The target is RsmD, a 16S rRNA (guanine(966)-N(2))-methyltransferase from Verrucomicrobiales: MRIIAGTHRGTRLKEPAEVTRPTSDRVREAIFNVLRHVVPEARVLDLFAGTGALGLEALSRGARSCHFVEREAQALRCLHDNLRHTGFSTAKVIADDALAYLARVGEEAQYDLILADPPYYRDGAPDLASPLWEKPLPLAAGGIVMVEVEAERETPEDPPFLTLVKRKNYGKTTVLYFEAKSSS

The starting design is a 67-residue helical minibinder: MKTLEDLQEGADAIFARHAASFSMEQRRGFFRLFIRMERAFEDKKAAGEDSNAIYRSLLPHFREFPQ

Predicted starting complex, target first:
């Protein structure tokens, strides 16, 4: 996979030794086309960072900063290598569980844009997507959340803290775009 | 014949002219406007309106932002 646009366009990103599908490049391009007006100068959270593809794309397109949350050792090694190779000075790695991190930082507004590609819900696996629209997030007023979910996922109609502003299907993936609700 | 892509390109050019002076709140406002105008274009086109007329009616909203 590679950075698609911005100051580091064309930079290849390291991936775990296991096969990773390149189809995410097309979805990532579509996502950042939607978000192109809010990414420059934004404080970004890449909540399920993996190799950092989402957050690194945001930084390349002019985000002010990006915090990357990842817990898996193999993914963290790739993420650190990718950050070293690209040299973004405003990147920070948070080696933690995504939901544990959100619980620890609370509701204090820290981010203009949250990017989340949680693992798809499976039998016996926890639902890591629903808390993102059922619980408060550390978003600035009017802050934006993008969530990738499985296409068959029942999407929220009127979640308590977010307004759904766009939904786009890309085969097996659905991308949801939310805006933080007004506190007043 | 104007398309949704033409509207998007027009909005992008306006954004680029003003982006350095926009606060983050204004950038988010522009994003909301952008999403609303895309939906308006698609809805009007589906209703059978002429795409050049749609373009002429919607593009000024971007020029008037943040008003």
């Amino acid at each position: 996979m590679r950075i698609i646009a911005g100051t580091h366009r064309g930079t290849r990103l390291k991936e775990p030794a296991e096969v990773t599908r390149p189809t995410s490049d097309r979805v990532r391009e579509a996502i950042f086309n939607v978000l192109r007006h809010v990414v420059p100068e934004a404080r970004v959270l890449d909540l399920f960072a993996g190799t950092g593809a989402l957050g690194l794309e945001a930084l390349s397109r002019g985000a002010r900063s990006c915090h990357f949350v990842e817990r898996e050792a193999q993914a963290l090694r790739c993420l650190h290598d990718n950050l070293r190779h690209t040299g973004f000075s405003t990147a920070k790695v948070i080696a933690d569980d995504a939901l544990a991190y959100l619980a620890r930082v609370g509701e204090e507004a820290q981010y203009d844009l949250i990017l989340a590609d949680p693992p798809y819900y499976r039998d016996g696996a926890p639902d890591l997507a629903s808390p993102l629209w059922e619980k408060p997030l550390p978003l600035a007023a009017g802050g934006i959340v993008m969530v990738e979910v499985e296409a068959e996922r029942e999407t929220p109609e009127d979640p308590p803290f977010l307004t759904l502003v766009k939904r786009k299907n890309y085969g097996k993936t659905t991308v949801l775009y939310f805006e933080a609700k007004s506190s007043s | 014949m104007k398309t949704l892509e033409d509207l998007q390109e027009g909005a992008d050019a306006i954004f680029a002219r003003h982006a350095a002076s926009f606060s983050m709140e204004q950038r988010r406002g522009f994003f909301r406007l952008f999403i609303r105008m895309e939906r308006a274009f698609e809805d009007k086109k589906a209703a059978g309106e002429d795409s050049n007329a749609i373009y002429r009616s919607l593009l000024p909203h971007f020029r008037e932002f943040p008003q």

The target site comprises a helical stretch from Asn33 to Val38, a loop from Ala141 to Gly143, and the strand residues Ile144, Val165, Lys166, Lys168 and Glu179. The binder approaches with its first two helices. All structures and outcomes here are predictions, with no measurement of binding behind them. Each round mutates the incumbent, the best design so far, and is compared with it.

## Round 1: D12S and R27F

Binder Asp12, in helix 1, forms a salt bridge with target Arg36 and a hydrogen bond to His37. Binder Arg27, in helix 2, hydrogen-bonds to the backbone of target Pro40. The variant ranks far lower, with no reliable binding mode. Serine lacks aspartate's charge and phenylalanine cannot donate arginine's hydrogen bond, but this round cannot separate the two effects.

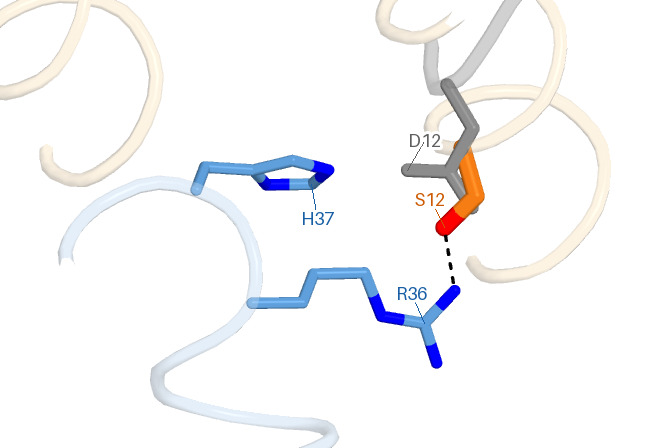
D12S beside target Arg36 and His37, with the old side chain gray, the new one orange and target residues blue. Here and below, any dashes link polar atoms that lie close in one sampled model; the description keeps to bonds found in a majority of the models.

## Round 2: F15Y and R27N

Binder Phe15, in helix 1, rests against target His37, while Arg27 reaches the target's Pro40 backbone. Predicted affinity falls. Tyr15 keeps the ring contact, but Asn27 only grazes His37 and Pro40. Binder Ile35 gains contact with target Val165, whereas Asp12 loses its hydrogen bond to target His37 and Phe31 leaves target Leu35. These indirect losses may explain the decline, and either mutation could cause them.

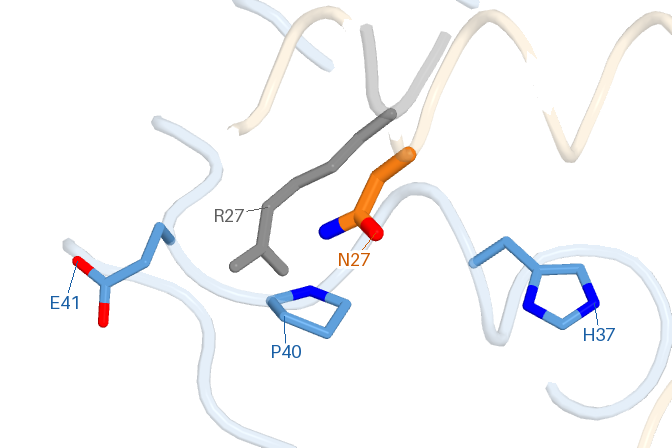
R27N with target His37, Pro40 and Glu41.

## Round 3: R27F and R39T

Both mutations remove arginines from binder helix 2: Arg27, bonded to the target's Pro40 backbone, and Arg39, which has no persistent partner. The modelled interface improves, and this variant becomes the incumbent.

Phe27 makes no lasting contact, and Thr39 just brushes target Lys166. The binder shifts, so that its Gln8 lies against and hydrogen-bonds to target Arg36, and its Phe34 meets target Val34. Binder Met24 leaves target Ala42 and Asp112, and Arg28 loses its salt bridge to Asp112. The new seating, or less positive charge near Lys166, may account for the gain. Since R27F is tolerated here, D12S becomes the likelier liability in round 1.

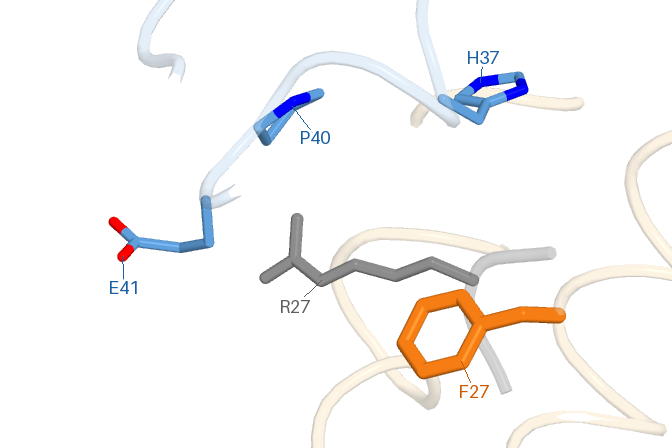
R27F with target His37, Pro40 and Glu41.

## Round 4: M24Y and E42N

In helix 2, binder Met24 now skims target Ala141 and Gly142, and binder Glu42 lightly touches target Lys168. The pair is computed to be strongly unfavorable, leaving the binder's placement uncertain. A rigid ring may fit the loop less well than flexible methionine, and asparagine gives up a negative charge near a lysine. Such faint original contacts do not readily explain so large an effect.

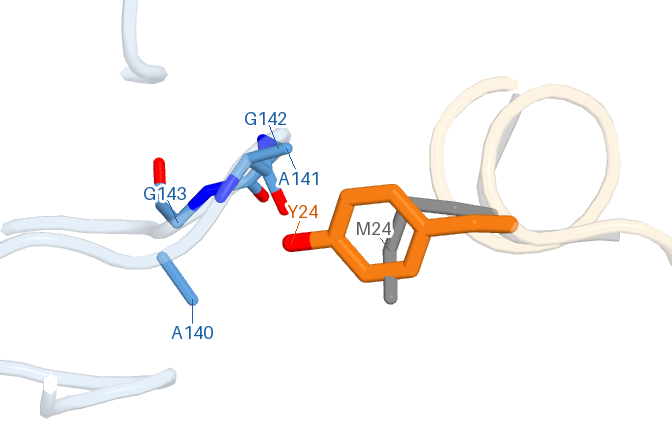
M24Y, laid onto the earlier pose, with target Ala140, Ala141, Gly142 and Gly143.

## Round 5: F15V and M24F

Binder Phe15 covers target His37, and Met24 sits at the edge of the target's Ala141–Gly142 loop. Predicted affinity drops sharply, and no convincing complex emerges. Valine is probably too short to replace the ring against His37. A ring at position 24 also featured in round 4, although neither round tests it alone.

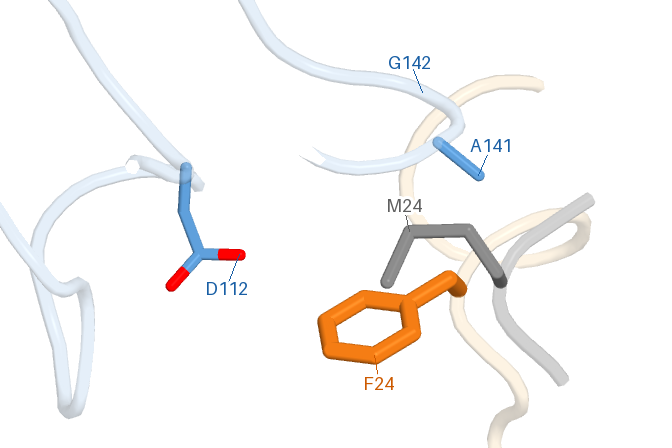
M24F, laid onto the earlier pose, with target Asp112, Ala141 and Gly142.

## Round 6: Q8W and I35W

Binder Gln8, in helix 1, hydrogen-bonds to target Arg36, and binder Ile35, in helix 2, lies on target Val165 and Lys166. This design ranks well below the incumbent and has no dependable pose. Tryptophan cannot accept a hydrogen bond as glutamine does, and its bulk may crowd the strand opposite position 35.

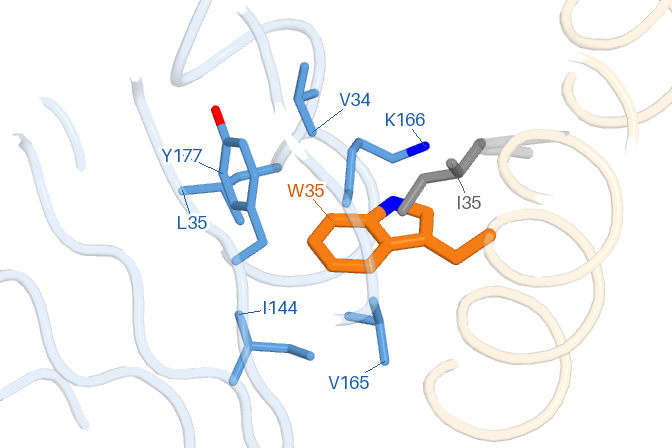
I35W with target Val34, Leu35, Ile144, Val165, Lys166 and Tyr177.

## Round 7: F31I and I35A

Binder Phe31, in helix 2, nestles among target Leu35, Val38, Ile144 and Val165, with Ile35 alongside on target Val165 and Lys166. The modelled interface deteriorates severely, and its geometry becomes uncertain. Both replacements are hydrophobic but smaller, so they probably leave this nonpolar patch underfilled.

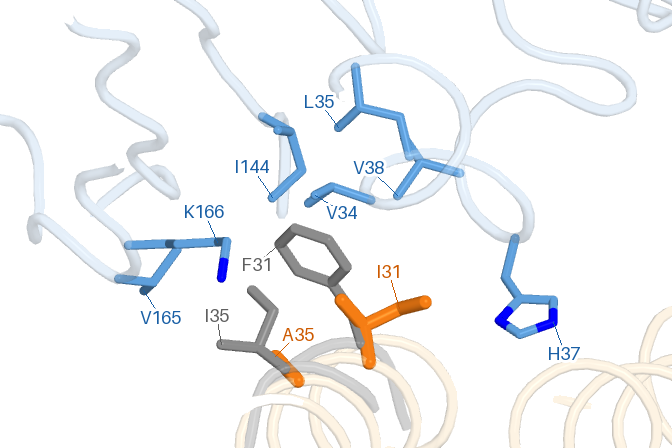
F31I and I35A, laid onto the earlier pose, with target Val34, Leu35, His37, Val38, Ile144, Val165 and Lys166.

## Round 8: F31Y and F34D

Binder Phe31 occupies the nonpolar patch, and Phe34, a turn along helix 2, leans on target Val34, Arg36 and His37. These mutations are expected to reduce affinity greatly, and no trustworthy pose remains. Tyrosine may bury a hydroxyl without a partner. Aspartate could in principle pair with Arg36, but it surrenders the ring's broad surface.

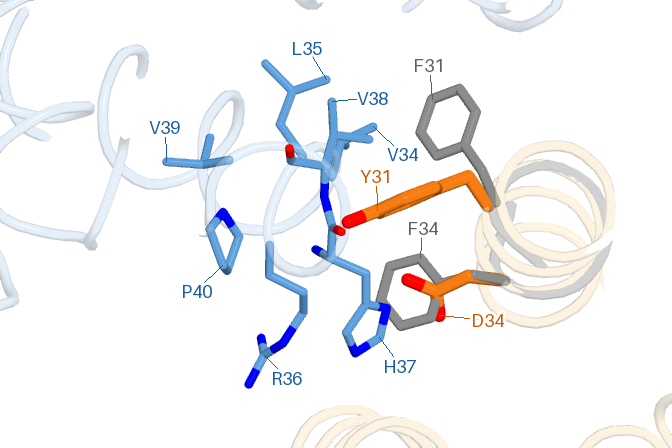
F31Y and F34D, laid onto the earlier pose, with target Val34, Leu35, Arg36, His37, Val38, Val39 and Pro40.

## Round 9: D12H and I35V

Binder Asp12 links target Arg36 and His37, while Ile35 contacts target Val165 and Lys166. The result ranks far lower, without a settled binding mode. Valine removes only one carbon, whereas histidine removes the negative charge facing Arg36. Together with round 1, this suggests that the aspartate matters, though a cost from I35V cannot be excluded.

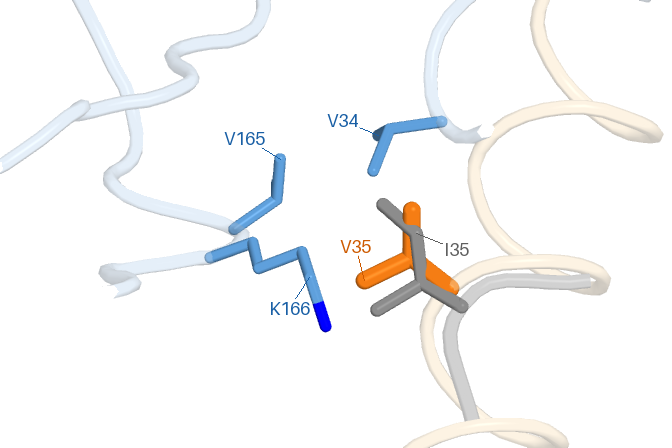
I35V with target Val34, Val165 and Lys166.

## Round 10: F34Y and E42L

Binder Phe34 spans target Val34, Arg36 and His37, and Glu42 makes glancing contact with target Lys168. Predicted affinity falls steeply, and the binder cannot be placed with confidence. The added hydroxyl may not fit against the target helix. Alternatively, the acid at position 42, also removed in round 4, may contribute more than its light contact implies.

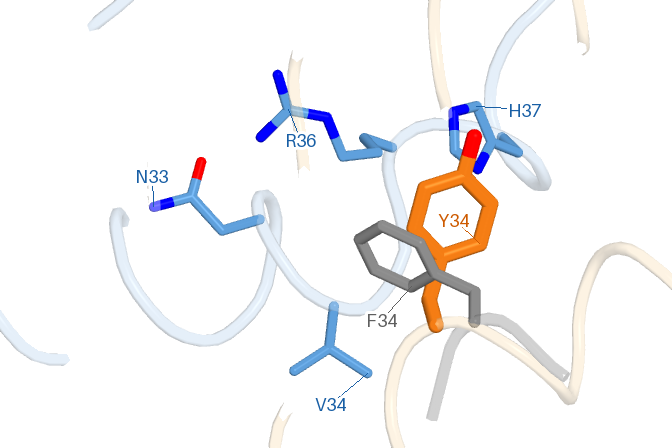
F34Y, laid onto the earlier pose, with target Asn33, Val34, Arg36 and His37.

## Round 11: R28Q and F34L

Binder Arg28, in helix 2, rests on target Gly142, and Phe34 on target Val34, Arg36 and His37. The combination is computed to be highly unfavorable.

Gln28 still meets Gly142, but Leu34 hardly reaches Arg36 and His37. The binder moves: its Asp12 presses closer to target Arg36 and its Met24 returns to target Ala42 and Asp112, while its Gln8 lets go of Arg36. This partly reverses the shift of round 3, suggesting that the ring at position 34 helps hold that seating, though R28Q may share responsibility.

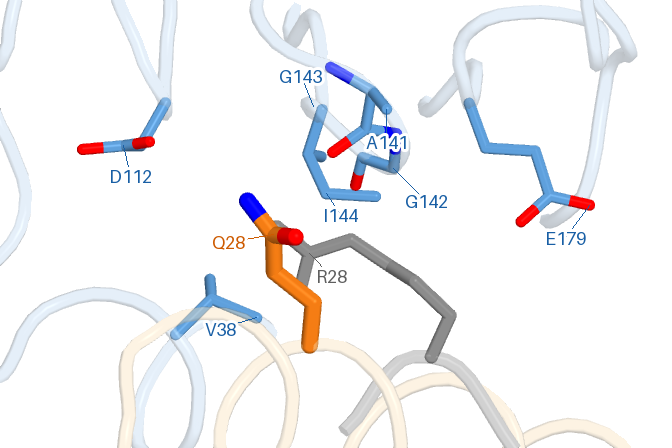
R28Q with target Val38, Asp112, Ala141, Gly142, Gly143, Ile144 and Glu179.

## Round 12: Q8F and A11G

In helix 1, binder Gln8 hydrogen-bonds to target Arg36, and Ala11 grazes target His37. The variant ranks far below the incumbent, with no credible pose. As in round 6, an aromatic side chain at position 8 forfeits the hydrogen bond. Glycine may also loosen the helix that presents binder Asp12 and Phe15.

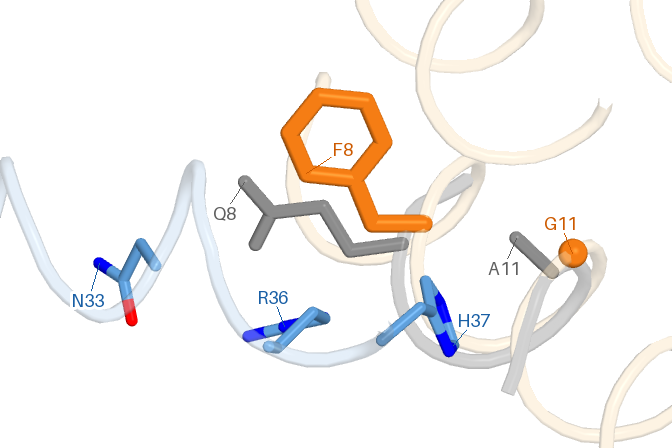
Q8F and A11G with target Asn33, Arg36 and His37.

## Round 13: F31K and F34Q

Binder Phe31 fills the patch around target Val38 and Ile144, and Phe34 lies across target Val34, Arg36 and His37. A large loss of affinity is predicted, and the complex is left ill-defined. Both rings give way to flexible polar side chains, which probably sacrifices much of the hydrophobic core of the interface.

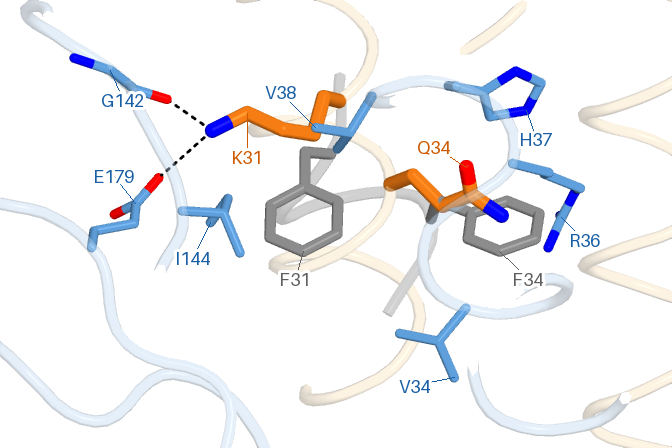
F31K and F34Q with target Val34, Arg36, His37, Val38, Gly142, Ile144 and Glu179.

## Round 14: T39E and N52D

Binder Thr39 only brushes target Lys166, and Asn52, in helix 3, has no regular contact with the target. Predicted affinity rises, and the variant becomes the incumbent, retaining Phe27.

Glu39 forms a salt bridge with target Lys166, while Asp52 stays out of contact and binder Ile35 loses touch with target Val165. Position 39 has now gone from positive to neutral to negative opposite a lysine. That complementarity is the most plausible explanation, but N52D could contribute through overall charge or helix stability.

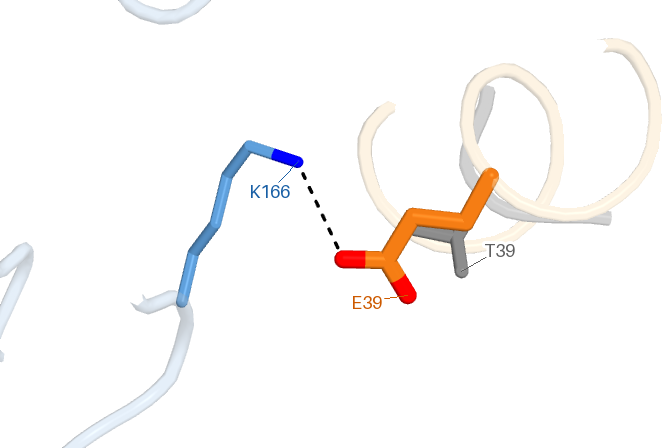
T39E with target Lys166.

## Round 15: Q8K and F31K

Binder Gln8 hydrogen-bonds to target Arg36, and Phe31 now contacts target Val34, Leu35, Val38, Ile144 and Val165. The modelled interface deteriorates drastically, with no reliable arrangement of the partners. Lys8 would face a like charge, and Lys31 would bring a charge into nonpolar surroundings, as in round 13.

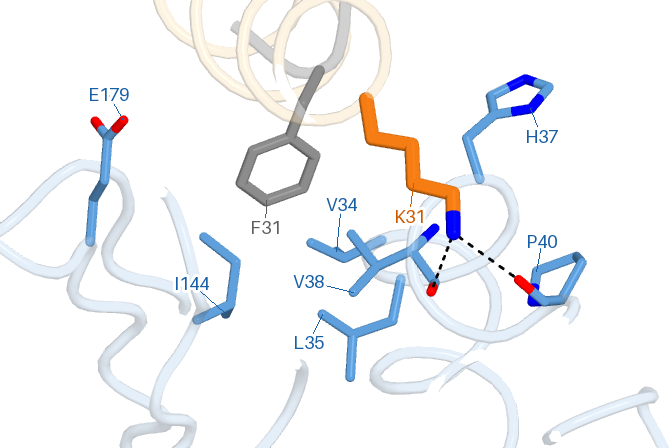
F31K with target Val34, Leu35, His37, Val38, Pro40, Ile144 and Glu179.

## Round 16: F31V and F34L

Binder Phe31 sits in the nonpolar patch, with Phe34 beside it on target Val34, Arg36 and His37. This pair ranks much lower and yields no well-defined pose. Both replacements remain hydrophobic, so, as rounds 7 and 11 suggest, the size and flat shape of the rings probably matter too.

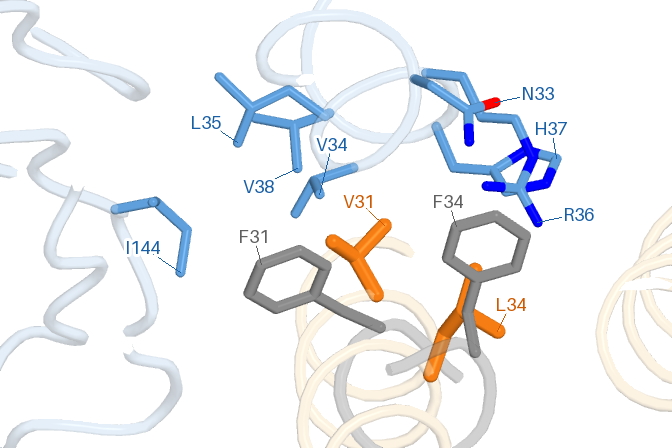
F31V and F34L with target Asn33, Val34, Leu35, Arg36, His37, Val38 and Ile144.

## Round 17: M24E and E39A

Binder Met24 now lies against target Gly142, and Glu39 pairs with target Lys166. The mutations are expected to reduce affinity substantially, and the binder's position becomes doubtful. Alanine cannot form the salt bridge, but a design with neutral Thr39 held its pose, so the charge placed against the loop at position 24 may also be costly.

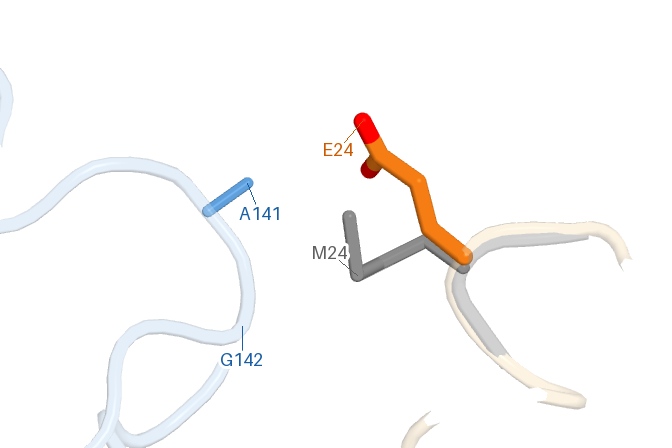
M24E, laid onto the earlier pose, with target Ala141 and Gly142.

## The final design

The best design is that of round 14: MKTLEDLQEGADAIFARHAASFSMEQFRGFFRLFIRMEEAFEDKKAAGEDSDAIYRSLLPHFREFPQ

It carries R27F, R39E and N52D relative to the starting design, ranks far higher, and has a confidently predicted interface.

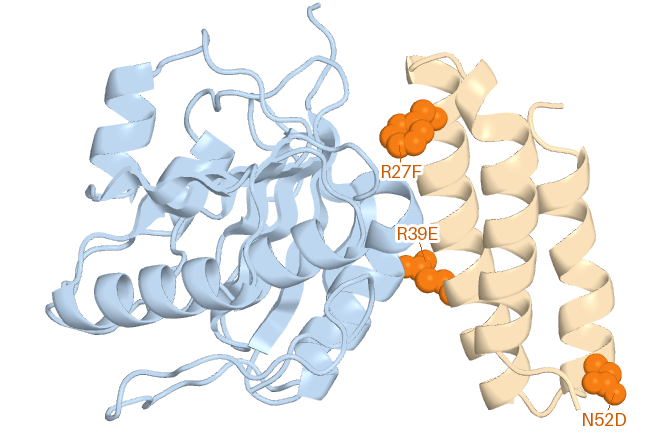
The final complex, with the target pale blue, the binder pale orange and the side chains that differ from the start as orange spheres.

Because mutations come in pairs, the preferences at individual positions are inferences. The predictions favor phenylalanine at binder position 31, filling the patch of target Val34, Leu35, Val38, Ile144 and Val165, and at position 34, against target Val34, Arg36 and His37. Binder Phe15 and Phe30 add rings against His37, with Ile35 on target Val34 and Lys166 and flexible Met24 on target Gly142.

Around this core, the predictions favor complementary polar groups: binder Gln8 and Asp12 for target Arg36, with Asp12 also bonding to His37, binder Arg32 for target Glu179, and binder Glu39 for target Lys166. Binder Arg28 lies against target Gly142 and Glu179, while the hydrogen bond from position 27 appears dispensable.

The predictions argue against smaller, charged or hydroxyl-bearing replacements for binder Phe31 and Phe34, against rings or an acid at position 24, and against rings or a positive charge at position 8. They also favor keeping isoleucine at binder position 35 and the acids at positions 12, 39 and, more tentatively, 42.